# Fitting a minibinder to an SRPBCC family protein

How does a small protein recognize a surface that mixes charges, nonpolar side chains and exposed backbone? Covering nonpolar atoms is generally favorable, but each polar group taken out of water needs a new partner. Our site, on an SRPBCC family protein from Nocardioidaceae, poses this problem: its strands carry arginines beside aliphatic residues, and its loops are rich in proline, glycine and aspartate.

Target sequence: MRLFARGPVVPDEVLRRAGLPSGEKVLAACPTRDASWLLGTRTAFVAVPAEGEPTRIPWERVESADWSREDERLRVNEVGDFGHLRPVHIFTVDEPATLLPFVRERVTATVVLQRRVTVRGRQGLTVIGRRTPDGGEITWAYQLDPGLDPDDPEVRRLAEAGLRAAAEELGLS

Starting minibinder, 74 residues: SKVEKIIKQIESYGFEVDEKARKEIREAYDEAKKKGQPKQIAIKMKRNGKNYEVHFEIDAYDGKLYNFYPRKIN

Predicted structure:
Amino acid sequence: MRLFARGPVVPDEVLRRAGLPSGEKVLAACPTRDASWLLGTRTAFVAVPAEGEPTRIPWERVESADWSREDERLRVNEVGDFGHLRPVHIFTVDEPATLLPFVRERVTATVVLQRRVTVRGRQGLTVIGRRTPDGGEITWAYQLDPGLDPDDPEVRRLAEAGLRAAAEELGLS
Amino acid sequence: SKVEKIIKQIESYGFEVDEKARKEIREAYDEAKKKGQPKQIAIKMKRNGKNYEVHFEIDAYDGKLYNFYPRKIN
């Protein structure tokens, strides 16, 4: 029985171009207005443009996804490396069908730990550990509050200490 | 306006958004809106007398700042 995985039929050409790992199935999908396809698999979000290379984002690298019916826009934010701009992906989608709840479930399921680290007053950062539901190594990321300088030695020190504490909490020295 | 909200957010973090920076933000906002894609920019601004290269992303759809990272220069 397929739960939460109903959507439009993905063209065979799109499936081939997606380059999915052997045995990996599409569990949710929707087309975009510019003839690309958005696919959800057990391990990743995959965007297959009408031309060019697909974009594969493992679920543990997806921070959030937001859809606006009024603007027909789906925004997928990736987690980023400390002090670097985080990638963003924008799609024009009028009917996300089951893809949107599928993406939200996958992203929620990846979070294994969040740890808040105060830097100054109410300003700080959050250490987030994510793991794909199928297992694997934890992907660590930081979310710095706006206005913090990622090159500030104190911010770096506190971020590193927070990551060490989070890893210790999960038994990962 | 959404541009004014963006500027107020930047100012709330202590940065001085002068006329040149305001123009750059407005132009980036207009480009993001026209293309329907977020625009990543870096703008020089001062905070407490110190110079920063302030990196951020403008999404005209919701008027929010994303990927906001000031980097002190000198």

All structures and outcomes here are computed predictions, unconfirmed by experiment.

At the start, the binder's third strand, from N67 to K72, lies against the target loops around L85 and G147. Binder residues E57 and D59 form salt bridges with the target's strand arginines. Each variant is built on the best design so far, the current lead, and compared with it. Residues belong to the binder unless assigned to the target.

## R71K

With R71K installed, the design is predicted to be an inferior binder. R71, on the third strand, hydrogen-bonds to the backbone of target G83, rests against target P150 and forms a salt bridge with target D151. The lysine variant cannot be placed reliably, so its contacts are unknown. Since lysine keeps the charge, we infer that arginine's reach or branched guanidinium group matters. R71 stays.

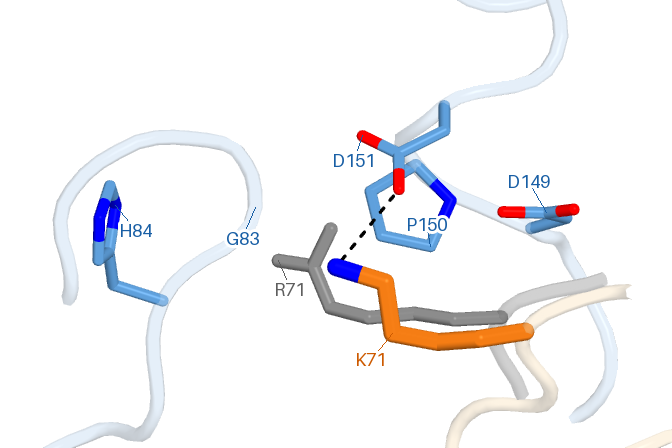
R71K beside target G83, H84, D149, P150 and D151, with the old side chain gray, the new one orange and target residues blue. These views use one predicted model apiece and draw its polar contacts as dashes; the text goes by what most predictions agree on, which may be fewer bonds.

## F56M and F68L

As a result of F56M and F68L, predicted affinity is gained. On the second strand, F56 has no consistent target contact, and M56 only grazes target L85. On the third, F68 lies against target P146 and G147, whereas L68 keeps the proline contact and makes a hydrogen bond to the glycine, backbone to backbone. Y69 also gains contact with target L85, while N67 loses its bond to the backbone of target R86.

Replacing the rings may let the strand settle closer, but neither mutation can be credited alone. Both enter the current lead.

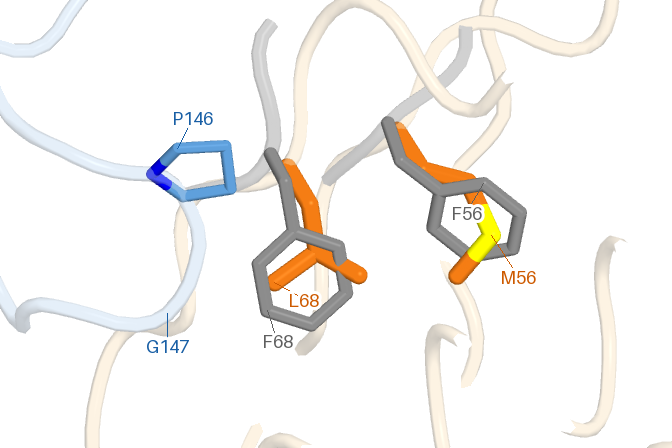
F68L and F56M, shown with target P146 and G147.

## R71I

Modelled binding after R71I is far worse than that of the current lead, and no trustworthy arrangement of the complex emerges. Isoleucine's nonpolar side chain can reproduce neither the hydrogen bond to target G83 nor the salt bridge with target D151, which probably contributes to the loss.

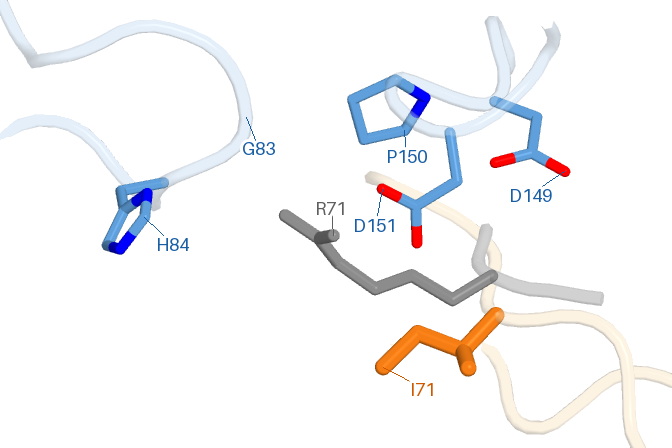
R71I with target G83, H84, D149, P150 and D151.

## Y69W

With Y69W installed, we expect an equivalent binder. On the third strand, Y69 sits against target H84, L85 and L144. Tryptophan keeps the histidine contact, trades the leucines for target G83 and P150, and hydrogen-bonds to that glycine's backbone. A different aromatic ring apparently serves about as well between the two loops. The current lead retains tyrosine.

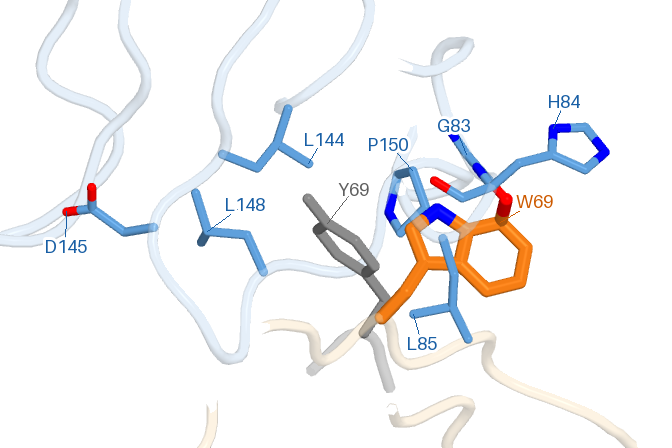
Y69W among target G83, H84, L85, L144 and P150.

## Y61L and R71F

Together, Y61L and R71F cost predicted affinity. Loop residue Y61 touches target D71 and R73, while leucine reaches only the arginine. F71 lies against target P150 and D151 but gives up the salt bridge and the bond to target G83. Packing seems a poor substitute for those polar interactions, although either mutation could be responsible. Neither is kept.

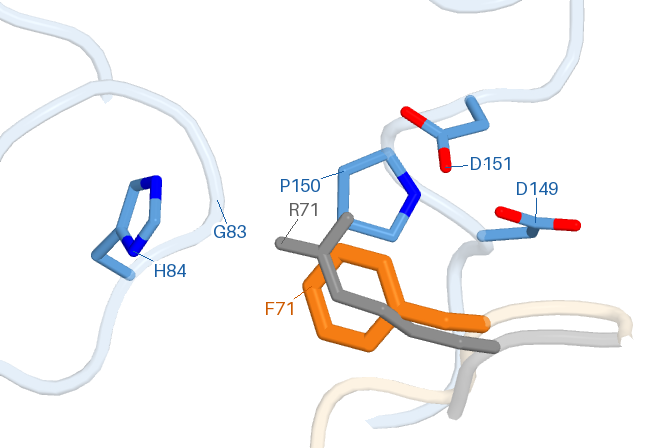
R71F near target G83, P150 and D151.

## R71N

Computed binding after R71N is worse than that of the current lead. Asparagine scarcely reaches target D151, and the bond to target G83 is gone. Next door, K72 loses its backbone hydrogen bond to target D149. Polarity alone appears insufficient, perhaps because a short, neutral side chain cannot bridge the two loops.

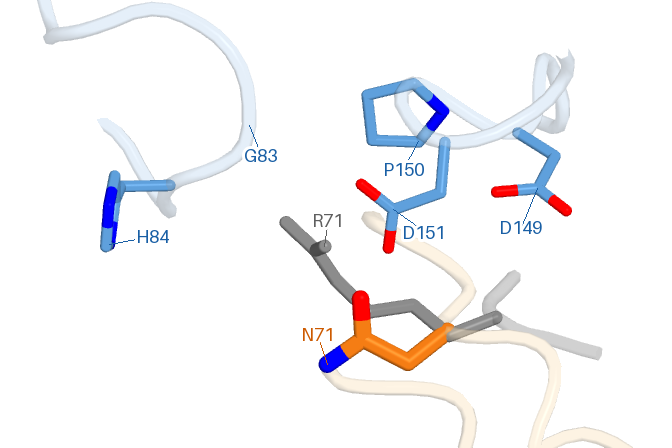
R71N alongside target G83, D149, P150 and D151.

## Q37A

With Q37A, predicted affinity is neither gained nor lost. Q37, in a binder loop, leans on target I90, whereas alanine merely brushes target R73. Elsewhere, R71 picks up contact with target P150. The glutamine's packing seems to be worth little in this design, or to be easily offset. The current lead is unchanged.

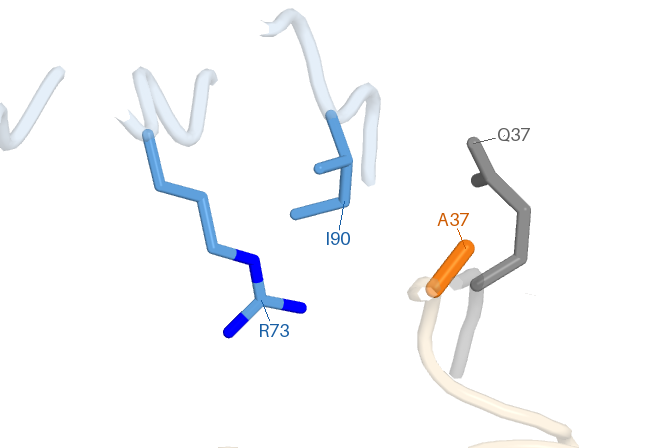
Q37A with target R73 and I90.

## E57Y

As a result of E57Y, predicted affinity is lost. E57, on the second strand, forms a salt bridge with target R75. Tyrosine instead settles against target L85 and P87, and new hydrogen bonds appear elsewhere, including one from Y66 to target R75. These additions apparently do not repay the loss of the charge pair, and E57 stays.

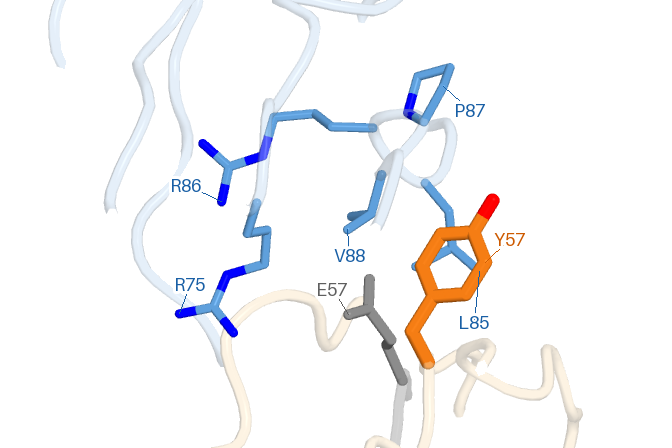
E57Y beside target R75, L85 and P87.

## R71L

After R71L, modelled binding falls below that of the current lead. The variant's placement is too uncertain for us to read its contacts. Leucine has no side-chain donor for target G83 and no charge for target D151, so the result supports the inference that arginine's value lies in engaging both.

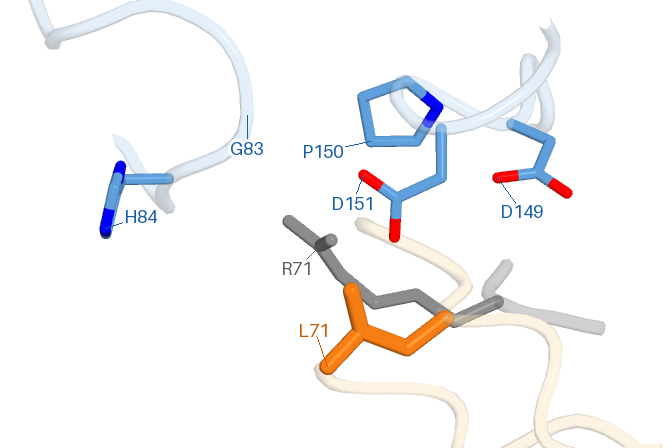
R71L with target G83, H84, D149, P150 and D151.

## H55S

With H55S installed, the design is predicted to be a far superior binder. On the second strand, H55 makes only glancing contact with target L85, yet the smaller serine packs against it. Y69 adds contacts with target G83 and P150, and Q37 bonds to the backbone of target I90. Hydrogen bonds from R47 to target G147 and from N67 to target R86 are lost.

One reading is that histidine's bulk holds the surfaces apart, and that removing it improves the fit across the interface. This variant becomes the current lead.

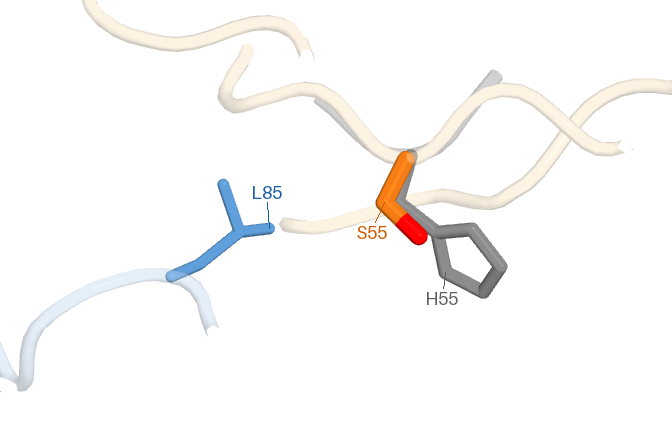
H55S next to target L85.

## Y69D

Y69D brings a large loss of predicted affinity. In the current lead, Y69 contacts target G83, H84, L85, L144 and P150, and hydrogen-bonds to the backbone of target L144. The aspartate variant has no dependable bound structure. Plausibly, it both removes the ring's packing and puts a charge in largely nonpolar surroundings. Y69 stays.

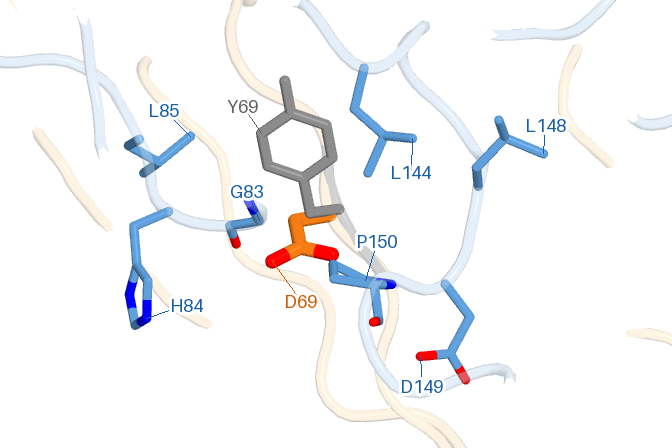
Y69D laid onto the earlier design's pose, with target G83, H84, L85, L144 and P150.

## Q40F

Binding after Q40F is computed to be worse than that of the current lead. On the first strand, Q40 touches target L85 and hydrogen-bonds to the backbone of target R86. Phenylalanine covers target L85 and V88 but cannot make that bond. Although other hydrogen bonds form, L68 loses its bond to target G147 and Y69 its bond to target L144. The ring may disturb the seating of the third strand, and it is not kept.

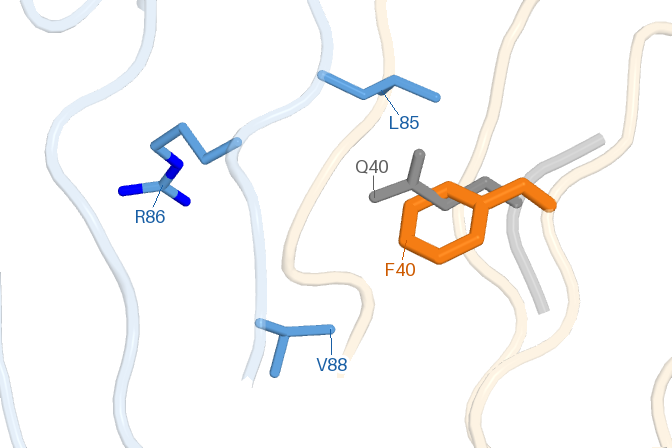
Q40F beside target L85, R86 and V88.

## E57V

With E57V installed, we expect a far inferior binder. Valine contacts target L85 in place of the salt bridge with target R75, and Q37, Q40 and Y69 each lose an interaction while others appear nearby. Both an aromatic and a small aliphatic replacement fare worse here, which points to the negative charge as the useful feature.

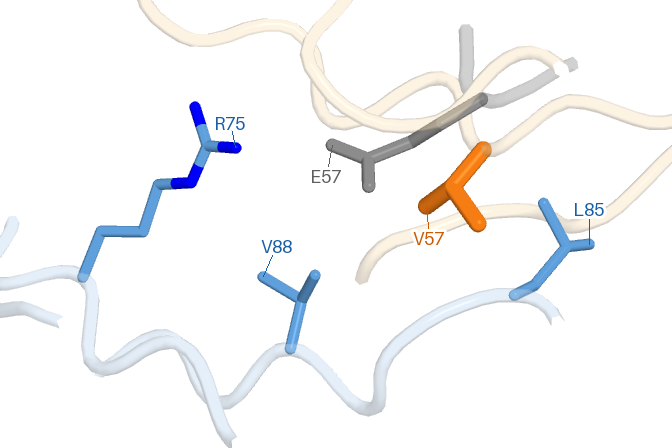
E57V with target R75, L85 and V88.

## P38L and K72L

As a result of P38L and K72L, predicted affinity drops sharply. Loop residue P38 rests on target I90, and leucine extends this contact to target R75 and V88. However, Q37 loses its hold on target I90, and Q40 its bond to target R86. L72 preserves the backbone bond that K72 makes to target D149.

Proline may shape the loop, or lysine's charge may suit the nearby target aspartates. This variant cannot separate the two, and both mutations are discarded.

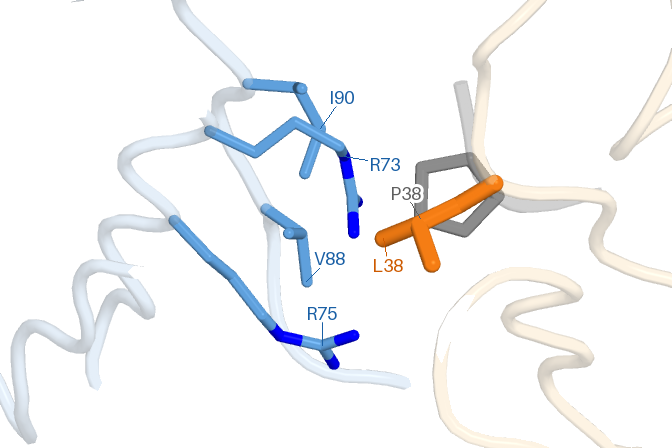
P38L among target R73, R75, V88 and I90.

## L68I and Y69K

Modelled binding after L68I and Y69K is far worse than that of the current lead. Beforehand, L68 bonds to the backbone of target G147 and Y69 fills the space between the target loops. Afterward, the binder's position is unresolved. Loss of the ring would fit the Y69D result, but isoleucine's branching close to the backbone may also contribute.

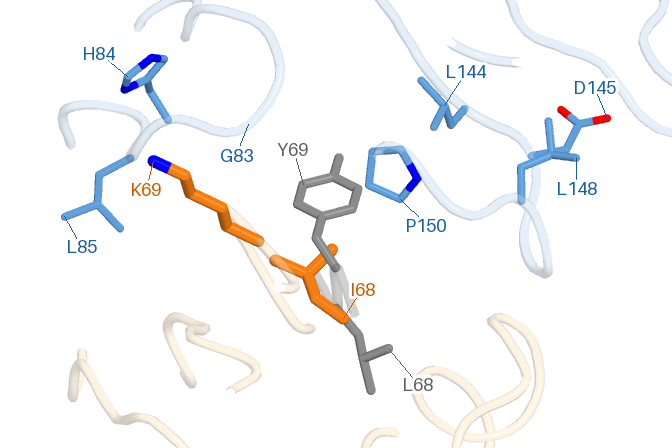
Y69K and L68I near target H84, L85, L144 and P150.

## N67Q

With N67Q installed, the design is predicted to be a superior binder. In the current lead, third-strand N67 contacts only target L85. Glutamine keeps that contact, lies against target R86 and hydrogen-bonds to its backbone, while Y69 gives up contact with target G83. The extra methylene probably brings the amide within comfortable reach of its partner. N67Q is carried forward.

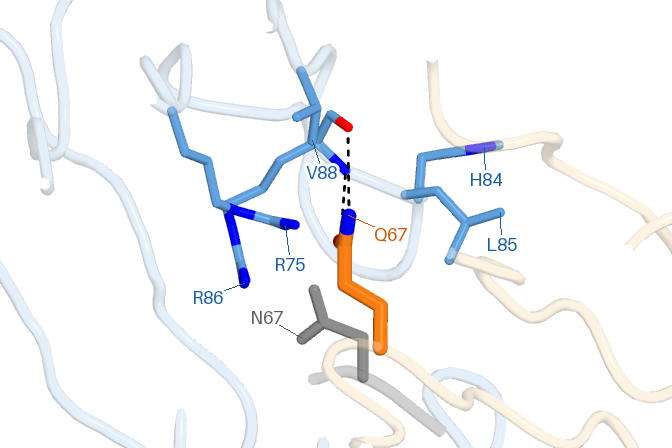
N67Q with target R75, H84, L85, R86 and V88.

## Q37M and Y69N

As a result of Q37M and Y69N, predicted affinity is lost. Q37 packs against target I90 and bonds to its backbone, whereas methionine only skims target R73 and I90. N69 bonds to the backbone of target G83 and still touches target L85, but lacks tyrosine's contacts with target H84, L144 and P150. Either loss could explain the outcome, and the current lead stands.

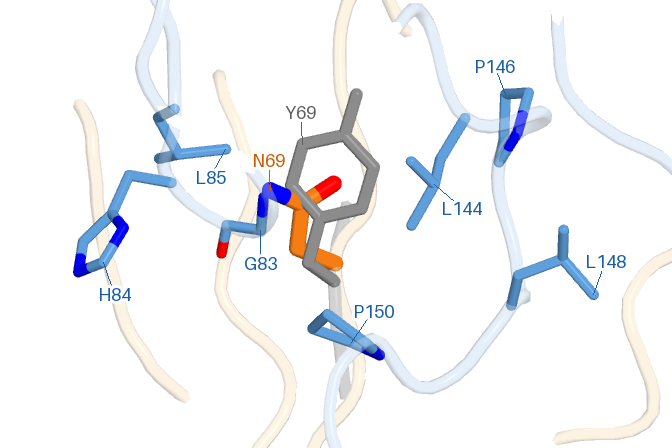
Y69N among target G83, H84, L85, L144 and P150.

## The resulting design

The best design carries H55S, F56M, N67Q and F68L. It is predicted to bind far better than the starting design, and its interface is modelled with confidence.

Final sequence: SKVEKIIKQIESYGFEVDEKARKEIREAYDEAKKKGQPKQIAIKMKRNGKNYEVSMEIDAYDGKLYQLYPRKIN

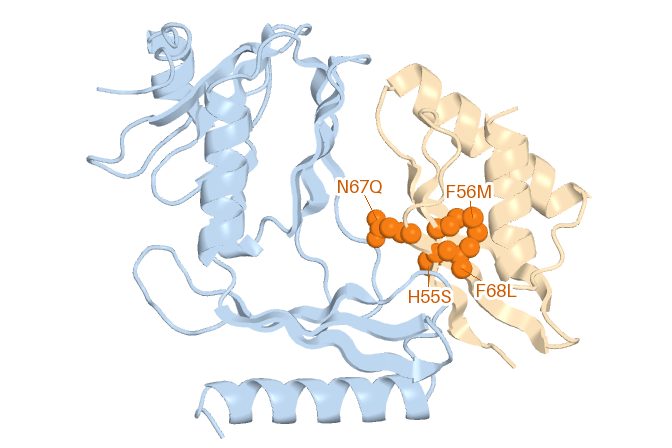
The whole final complex, with the target pale blue, the binder pale orange and side chains that differ from the start as orange spheres.

## What this target wants from a binder

The predictions favor a third strand that engages both target loops. At position 71 they favor arginine, which links the backbone of target G83 to the charge of target D151. At position 69 they favor an aromatic ring, with tyrosine and tryptophan comparable in the design where both are examined. Leucine at 68, whose backbone bonds to target G147, is favored together with methionine at 56, though their separate contributions are unknown.

Around target L85, the predictions favor a small serine at 55 and glutamines at 40 and 67, which bond to the backbone of target R86. Opposite target R75 they favor glutamate at 57. D59 and Y61 also engage the target's strand arginines, but neither is varied alone.

The changes to avoid, on these predictions, are replacing R71 even with lysine, putting a charged or small polar residue at 69, and trading the polar interactions at 40 or 57 for nonpolar packing. P38 and K72 are best retained until their effects are separated. Across this site, the predictions favor close fit and well-partnered polar groups over added hydrophobic bulk.